# Editing a nanobody against a YARHG domain-containing protein

Target, from an Alphaproteobacteria YARHG domain-containing protein: MTRFTSKLLVPFTLLMIAAGLWQVGGPGQARMEQRDDRRMQDLQNLAAYLICDAREAPQAHCGTQPRQTDRFTQEPFTISETQVCANFEQPERIAELFGAQVSNGCLALK

Starting nanobody: EVQLVESGGGLVQAGGSLRLSCVASGIGTNLYQMAWYRQPPGNERDWVATIYKKVTFYADSVKGRFTVSRDNAKNTLYLQMNSLEPEDTATYYCWDVNRKIWGQGTLVTVSS

Predicted starting complex, target first:
Amino acid sequence: MTRFTSKLLVPFTLLMIAAGLWQVGGPGQARMEQRDDRRMQDLQNLAAYLICDAREAPQAHCGTQPRQTDRFTQEPFTISETQVCANFEQPERIAELFGAQVSNGCLALK
Amino acid sequence: EVQLVESGGGLVQAGGSLRLSCVASGIGTNLYQMAWYRQPPGNERDWVATIYKKVTFYADSVKGRFTVSRDNAKNTLYLQMNSLEPEDTATYYCWDVNRKIWGQGTLVTVSS
């Protein structure tokens, strides 16, 4: 029985576990993703409100007015005739998650 | 180039009212999405209100007391402040959201 191979198994296993954890990212990455996820939710609520308000129907109740600012920076979401935009920390991740709904940090109003 | 100039600040007693103005000048001065911010002494800048077309948004601390409006013919943004409290003491700035341009600020002091 080779004790040398047994002694190498534990450090090799620990190295593989550490490499796996390195690929996932740390607590800082998770907080950044949570902020961007919240920004996207807030942006979607704002877009839905603005689409509803534009209908100008007297009986249309568009719900509670959503926040218009980034809850973390207080920067206003940018509004135009065609889109609303947020300043995402990881815009590539948001584009991967939401696909064609989001372009350059912007969500279409039409 | 667009420039923003605030005016109308001053000293007012608690319960009083004040109207701030923000005049936009320069080439291409269409106002689109505009905002008011304030910076209390020794504190960070806080969002107060935003206007886009006829749609207005307010911070909870000022809802029902402050009204944002604008006159597109004069390229002027207004902030009507009623029922002022000492906590409203700050330098007030207008902000062009799309151009990312600040005004110079106007000081409002509310005494008790």

The site is mostly loop. The binder's CDR1, CDR3 and framework meet target Thr69 and the stretch from Gln74 to Ser80. CDR2 reaches target Gln65, Gln68, Ile79 to Glu81 and helical Leu46.

Numbering is sequential along each chain, not by antibody convention. Every edit is in the binder, and each design is made from and compared with the running best. All structures and binding effects are computed, not measured.

## Design 1: Q33I, K53Y, N98V

What happens when three polar residues become more hydrophobic?

Result: Predicted affinity decreases sharply. Binder Gln33 normally hydrogen-bonds to the backbone of target Phe77 and Ile79, binder Lys53 forms a salt bridge with target Glu81, and binder Asn98 makes little contact. The replacements cannot make those bonds, a plausible cause, but no reliable complex emerges.

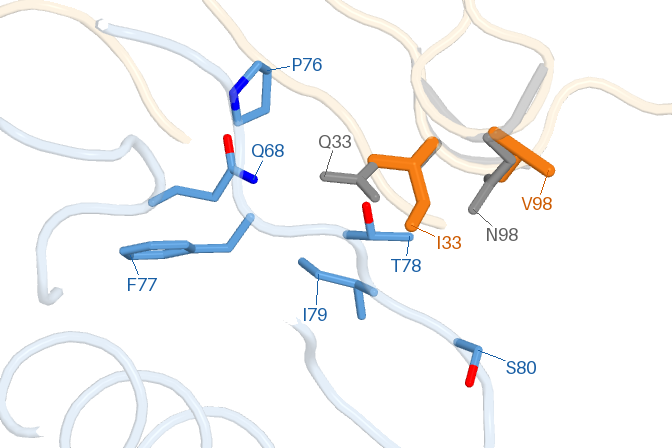
Q33I and N98V overlaid on the earlier pose near target Phe77 and Ile79, with old side chains gray, new ones orange and target residues blue. Throughout, dashed lines are the polar contacts of just the one model drawn; the discussion ignores those that don't recur across predictions.

## Design 2: Y32F, Y52L

How does replacing two tyrosines affect binding?

Result: The pair is expected to hurt greatly. Both binder tyrosines lie against target Ser80; Tyr52 also bonds to its backbone and touches target Ile79. The variant cannot be placed confidently, and neither edit is isolated.

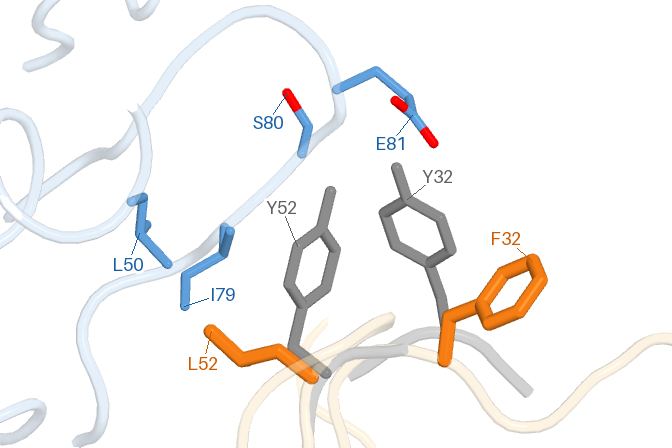
Y52L and Y32F overlaid on the earlier pose beside target Ile79 and Ser80.

## Design 3: K53S, F57S

What do two serines do in CDR2?

Result: Predicted affinity falls steeply, leaving no dependable pose. Serine is probably too short to replace either binder Lys53 at target Glu81 or binder Phe57, whose ring rests against target Leu46, Gln65 and Gln68.

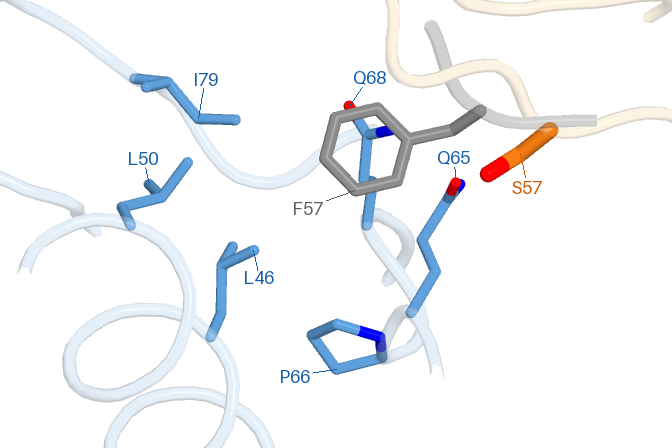
F57S with target Leu46, Gln65 and Gln68.

## Design 4: K53R

What if one positive residue replaces another?

Result: K53R is expected to hurt. Arginine could in principle keep the salt bridge to target Glu81, so shape may matter alongside charge, but the pose is too uncertain to tell.

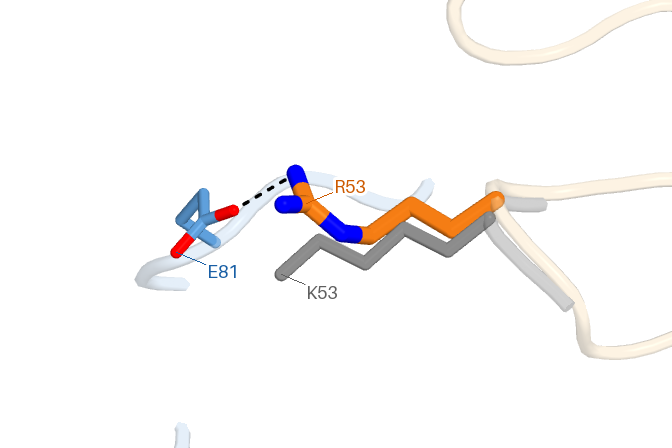
K53R beside target Glu81.

## Design 5: Y32M, V55H

How do methionine in CDR1 and histidine in CDR2 fare?

Result: Predicted affinity is about unchanged, and the start remains the running best. Binder Val55 only grazes the target, whereas His55 touches target Leu50 and hydrogen-bonds to target Asp53. Losses may offset this: binder Met32, Trp47 and Trp95 give up contacts with target Ser80, Gln74 and Pro76, respectively.

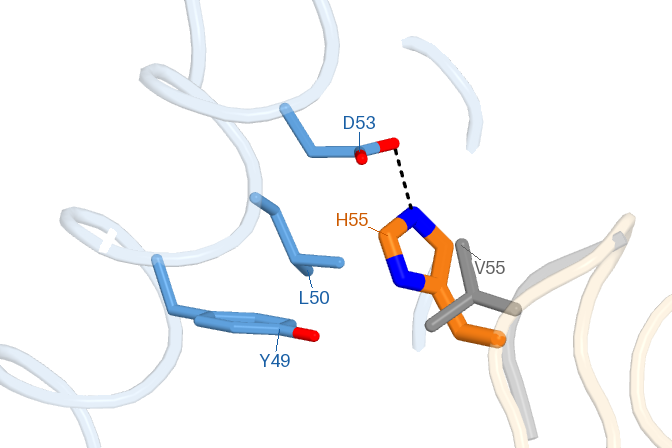
V55H with target Tyr49, Leu50 and Asp53.

## Design 6: F57T, W95I

What if branched side chains replace two aromatics?

Result: A large decrease in affinity is predicted, with no trustworthy pose. The smaller residues probably cover less of target Leu46 and Pro76, where binder Phe57 and Trp95 respectively sit.

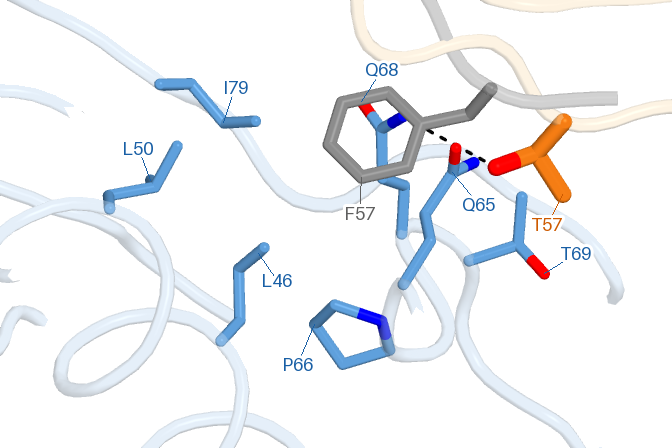
F57T near target Leu46, Gln65 and Gln68.

## Design 7: Q33R, Y52V, N98I

What follows from one edit in each CDR?

Result: Together they are expected to hurt badly. The model finds no convincing placement. Removing binder Gln33 and Tyr52 may cost their hydrogen bonds to the target's backbone, though the effects cannot be separated.

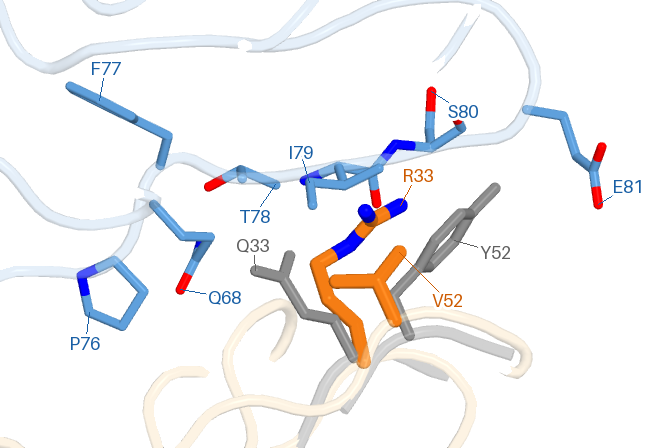
Q33R and Y52V overlaid on the earlier pose along target Phe77 to Glu81.

## Design 8: F57R

How does arginine compare with phenylalanine?

Result: F57R alone greatly decreases predicted affinity. No reliable pose remains, but a flexible, charged chain seems a poor substitute for a hydrophobic ring beside target Leu46.

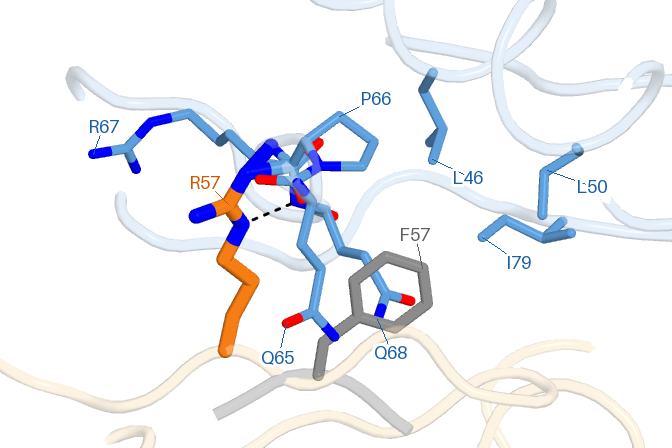
F57R among target Leu46, Gln65 and Gln68.

## Design 9: T50H

What does histidine do at binder position 50?

Result: Predicted affinity drops sharply. Binder Thr50 nestles against target Gln68 and hydrogen-bonds to it. The larger ring may not fit, although its placement is unresolved.

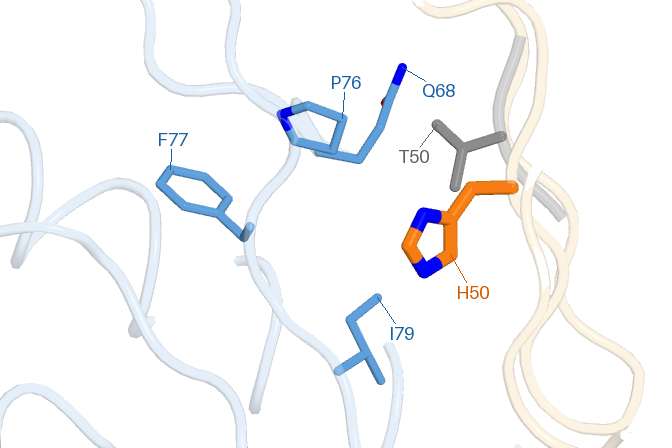
T50H near target Gln68 and Phe77.

## Design 10: N30D, V55I

What comes of adding a negative charge and a little bulk?

Result: The pair is expected to help and becomes the running best. Binder Ile55 now rests against target Asp53, while binder position 30 has no lasting contact before or after. That suggests a role for V55I without isolating it. The gain comes despite binder Trp95 leaving target Pro76 and binder Lys100 losing its salt bridge to target Glu75.

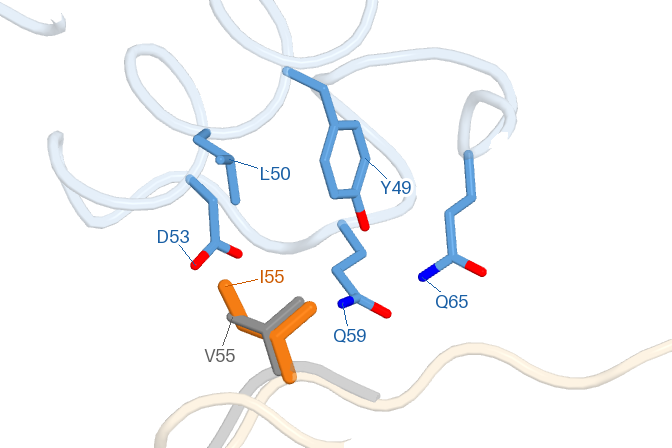
V55I with target Tyr49, Leu50 and Asp53.

## Design 11: I55F

What if binder position 55 carries a phenyl ring?

Result: Predicted affinity decreases, so Ile55 stays. The ring reaches target Tyr49 and Leu50 as well as Asp53, and binder Lys54 gains a salt bridge to that aspartate. However, binder Tyr52 loses its hydrogen bond to the target's Ser80 backbone, perhaps because the ring shifts CDR2.

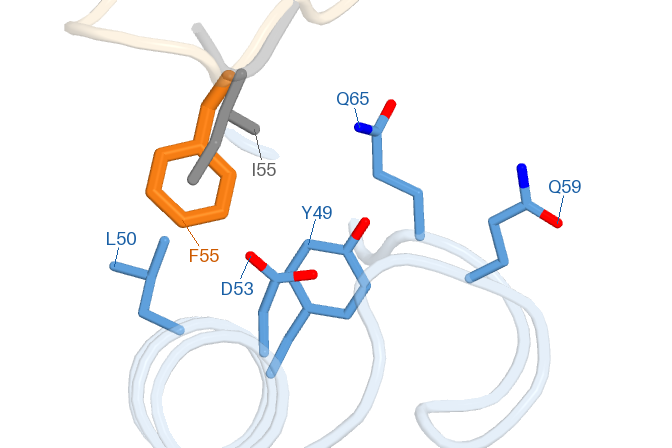
I55F beside target Tyr49, Leu50 and Asp53.

## Design 12: F57Y, V97Y, N98F

How do three aromatic replacements fare?

Result: They are expected to hurt severely, and no credible pose emerges. A hydroxyl on binder residue 57 near target Leu46, or bulk replacing binder Val97 on target Pro76, could crowd the interface. N98F may also contribute.

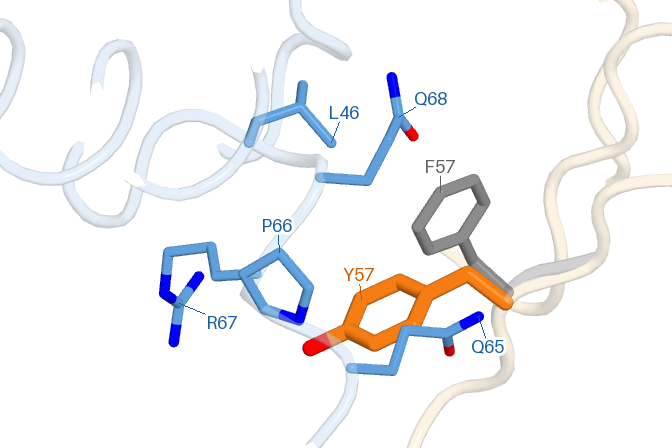
F57Y overlaid on the earlier pose near target Leu46, Gln65 and Gln68.

## Design 13: Y52W

What happens when tryptophan replaces tyrosine?

Result: Predicted affinity increases, and Y52W joins the running best. Binder Trp52 keeps the packing against target Ile79 and Ser80 but gives up tyrosine's hydrogen bonds to the backbone of target Ser80 and Glu81. Its broader ring may compensate, as may the restored salt bridge between binder Lys100 and target Glu75.

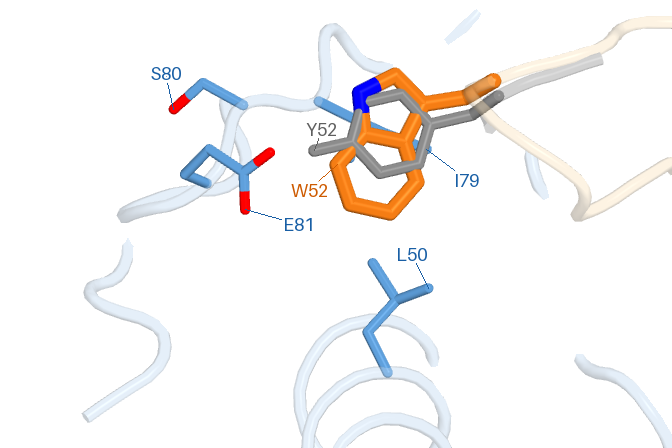
Y52W with target Ile79, Ser80 and Glu81.

## Design 14: D30N, Y32K, I55L

What does reverting position 30 do alongside a new lysine and leucine?

Result: The combination is expected to help, and all three edits carry forward. Binder Leu55 settles against target Asp53, which Ile55 only brushes in the running best's model. Binder Lys32 loses tyrosine's contacts with target Ser80 and Glu81, and binder Asn30 makes no stable contact. No single edit can take the credit.

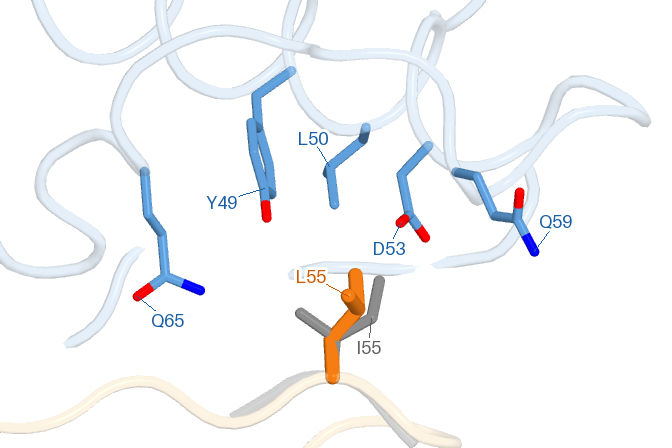
I55L near target Tyr49, Leu50 and Asp53.

## Design 15: K53D, F57K

What if one charge is reversed and another added?

Result: Predicted affinity decreases greatly, with no secure pose. Binder Asp53 probably repels target Glu81, the former salt-bridge partner, while binder Lys57 replaces the ring beside target Leu46 with a charge.

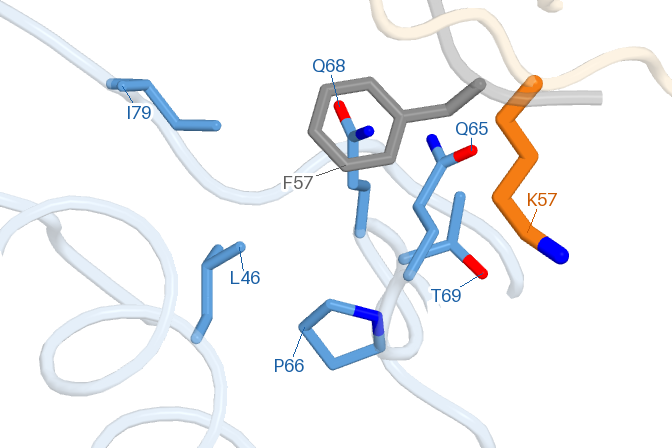
F57K with target Leu46, Gln65 and Gln68.

## Design 16: W52Y, T56I, N98R

How does tyrosine's return fare with two other edits?

Result: The set is expected to hurt. Binder Tyr52 lacks tryptophan's contact with target Glu81. Binder Ile56 keeps its backbone hydrogen bond to target Gln65, and binder Arg98, like asparagine, only skims target Thr78. Given design 13, W52Y is the likeliest cause.

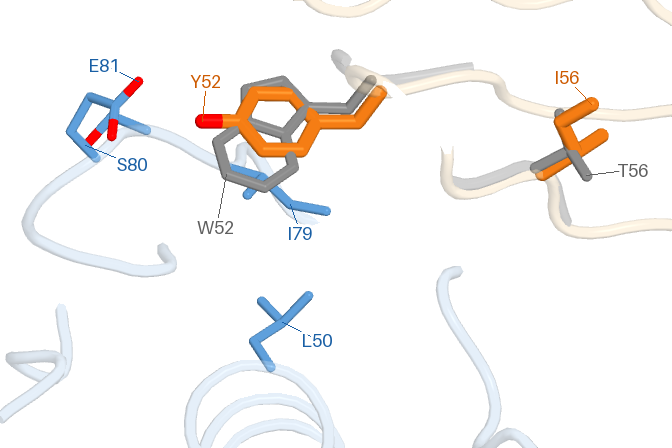
W52Y and T56I with target Leu50, Ile79, Ser80 and Glu81.

## Design 17: L55F

How does phenylalanine compare with leucine here?

Result: L55F decreases predicted affinity. Binder Phe55 again extends contact from target Asp53 to Tyr49 and Leu50, so the contacts do not explain the loss.

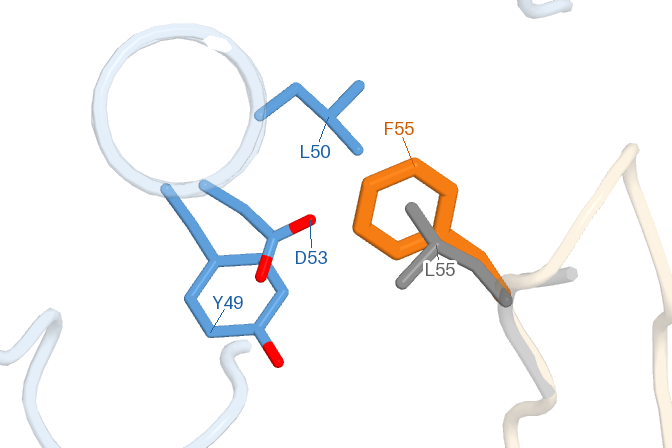
L55F beside target Tyr49, Leu50 and Asp53.

## Design 18: T50V, F57L, N98L

What do three aliphatic replacements do?

Result: A steep fall in affinity is predicted, and the pose is uncertain. Binder Val50 lacks threonine's hydroxyl for bonding to target Gln68, and binder Leu57 lacks the flat ring. Either could matter more than the peripheral N98L.

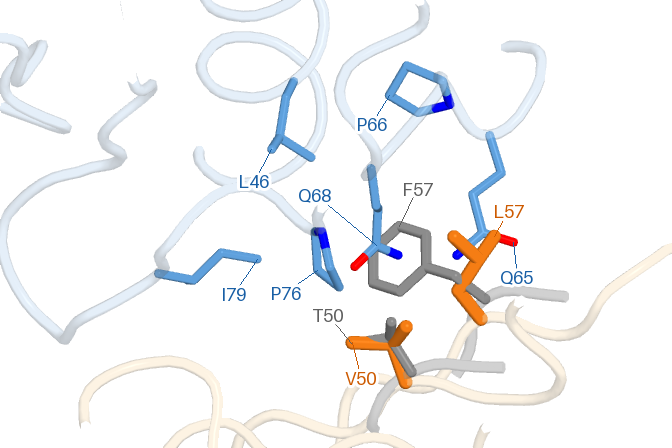
F57L and T50V near target Leu46, Gln65 and Gln68.

## The overall best

Design 14 is best, with predicted affinity far above the start and a confidently modelled interface. Its net edits are Y32K, Y52W and V55L.

Final sequence: EVQLVESGGGLVQAGGSLRLSCVASGIGTNLKQMAWYRQPPGNERDWVATIWKKLTFYADSVKGRFTVSRDNAKNTLYLQMNSLEPEDTATYYCWDVNRKIWGQGTLVTVSS

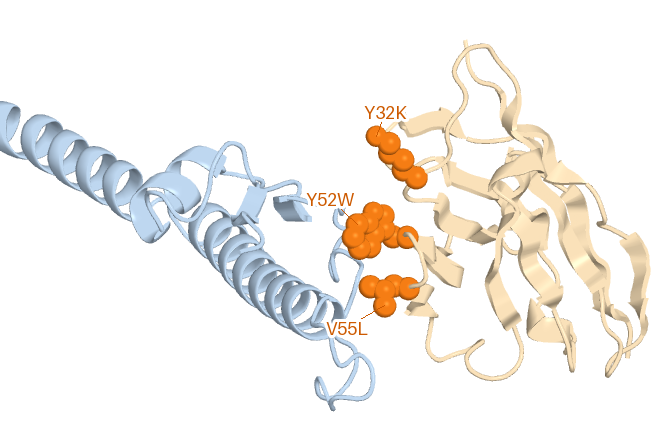
The final complex, with the target pale blue, the binder pale orange and side chains that differ from the start as orange spheres.

## What this target wants

The predictions favor a binder anchored through CDR2: Phe57 against target Leu46, Gln65 and Gln68; small, polar Thr50 bonding to target Gln68; broad Trp52 over target Ile79 to Glu81; and Lys53 paired with target Glu81. A medium aliphatic residue at binder position 55 appears to suit the helix at target Asp53, though its gains come only alongside other edits.

Elsewhere, the favored design keeps binder Gln33 and Tyr37 bonding to the target's backbone, binder Trp95 and Val97 on target Pro76, and binder Lys100 at target Glu75. Binder position 32 needs no ring.

In the binder, the predictions argue against replacing Phe57, and against histidine at 50, arginine at 53 or phenylalanine at 55, even though that ring touches more of the target.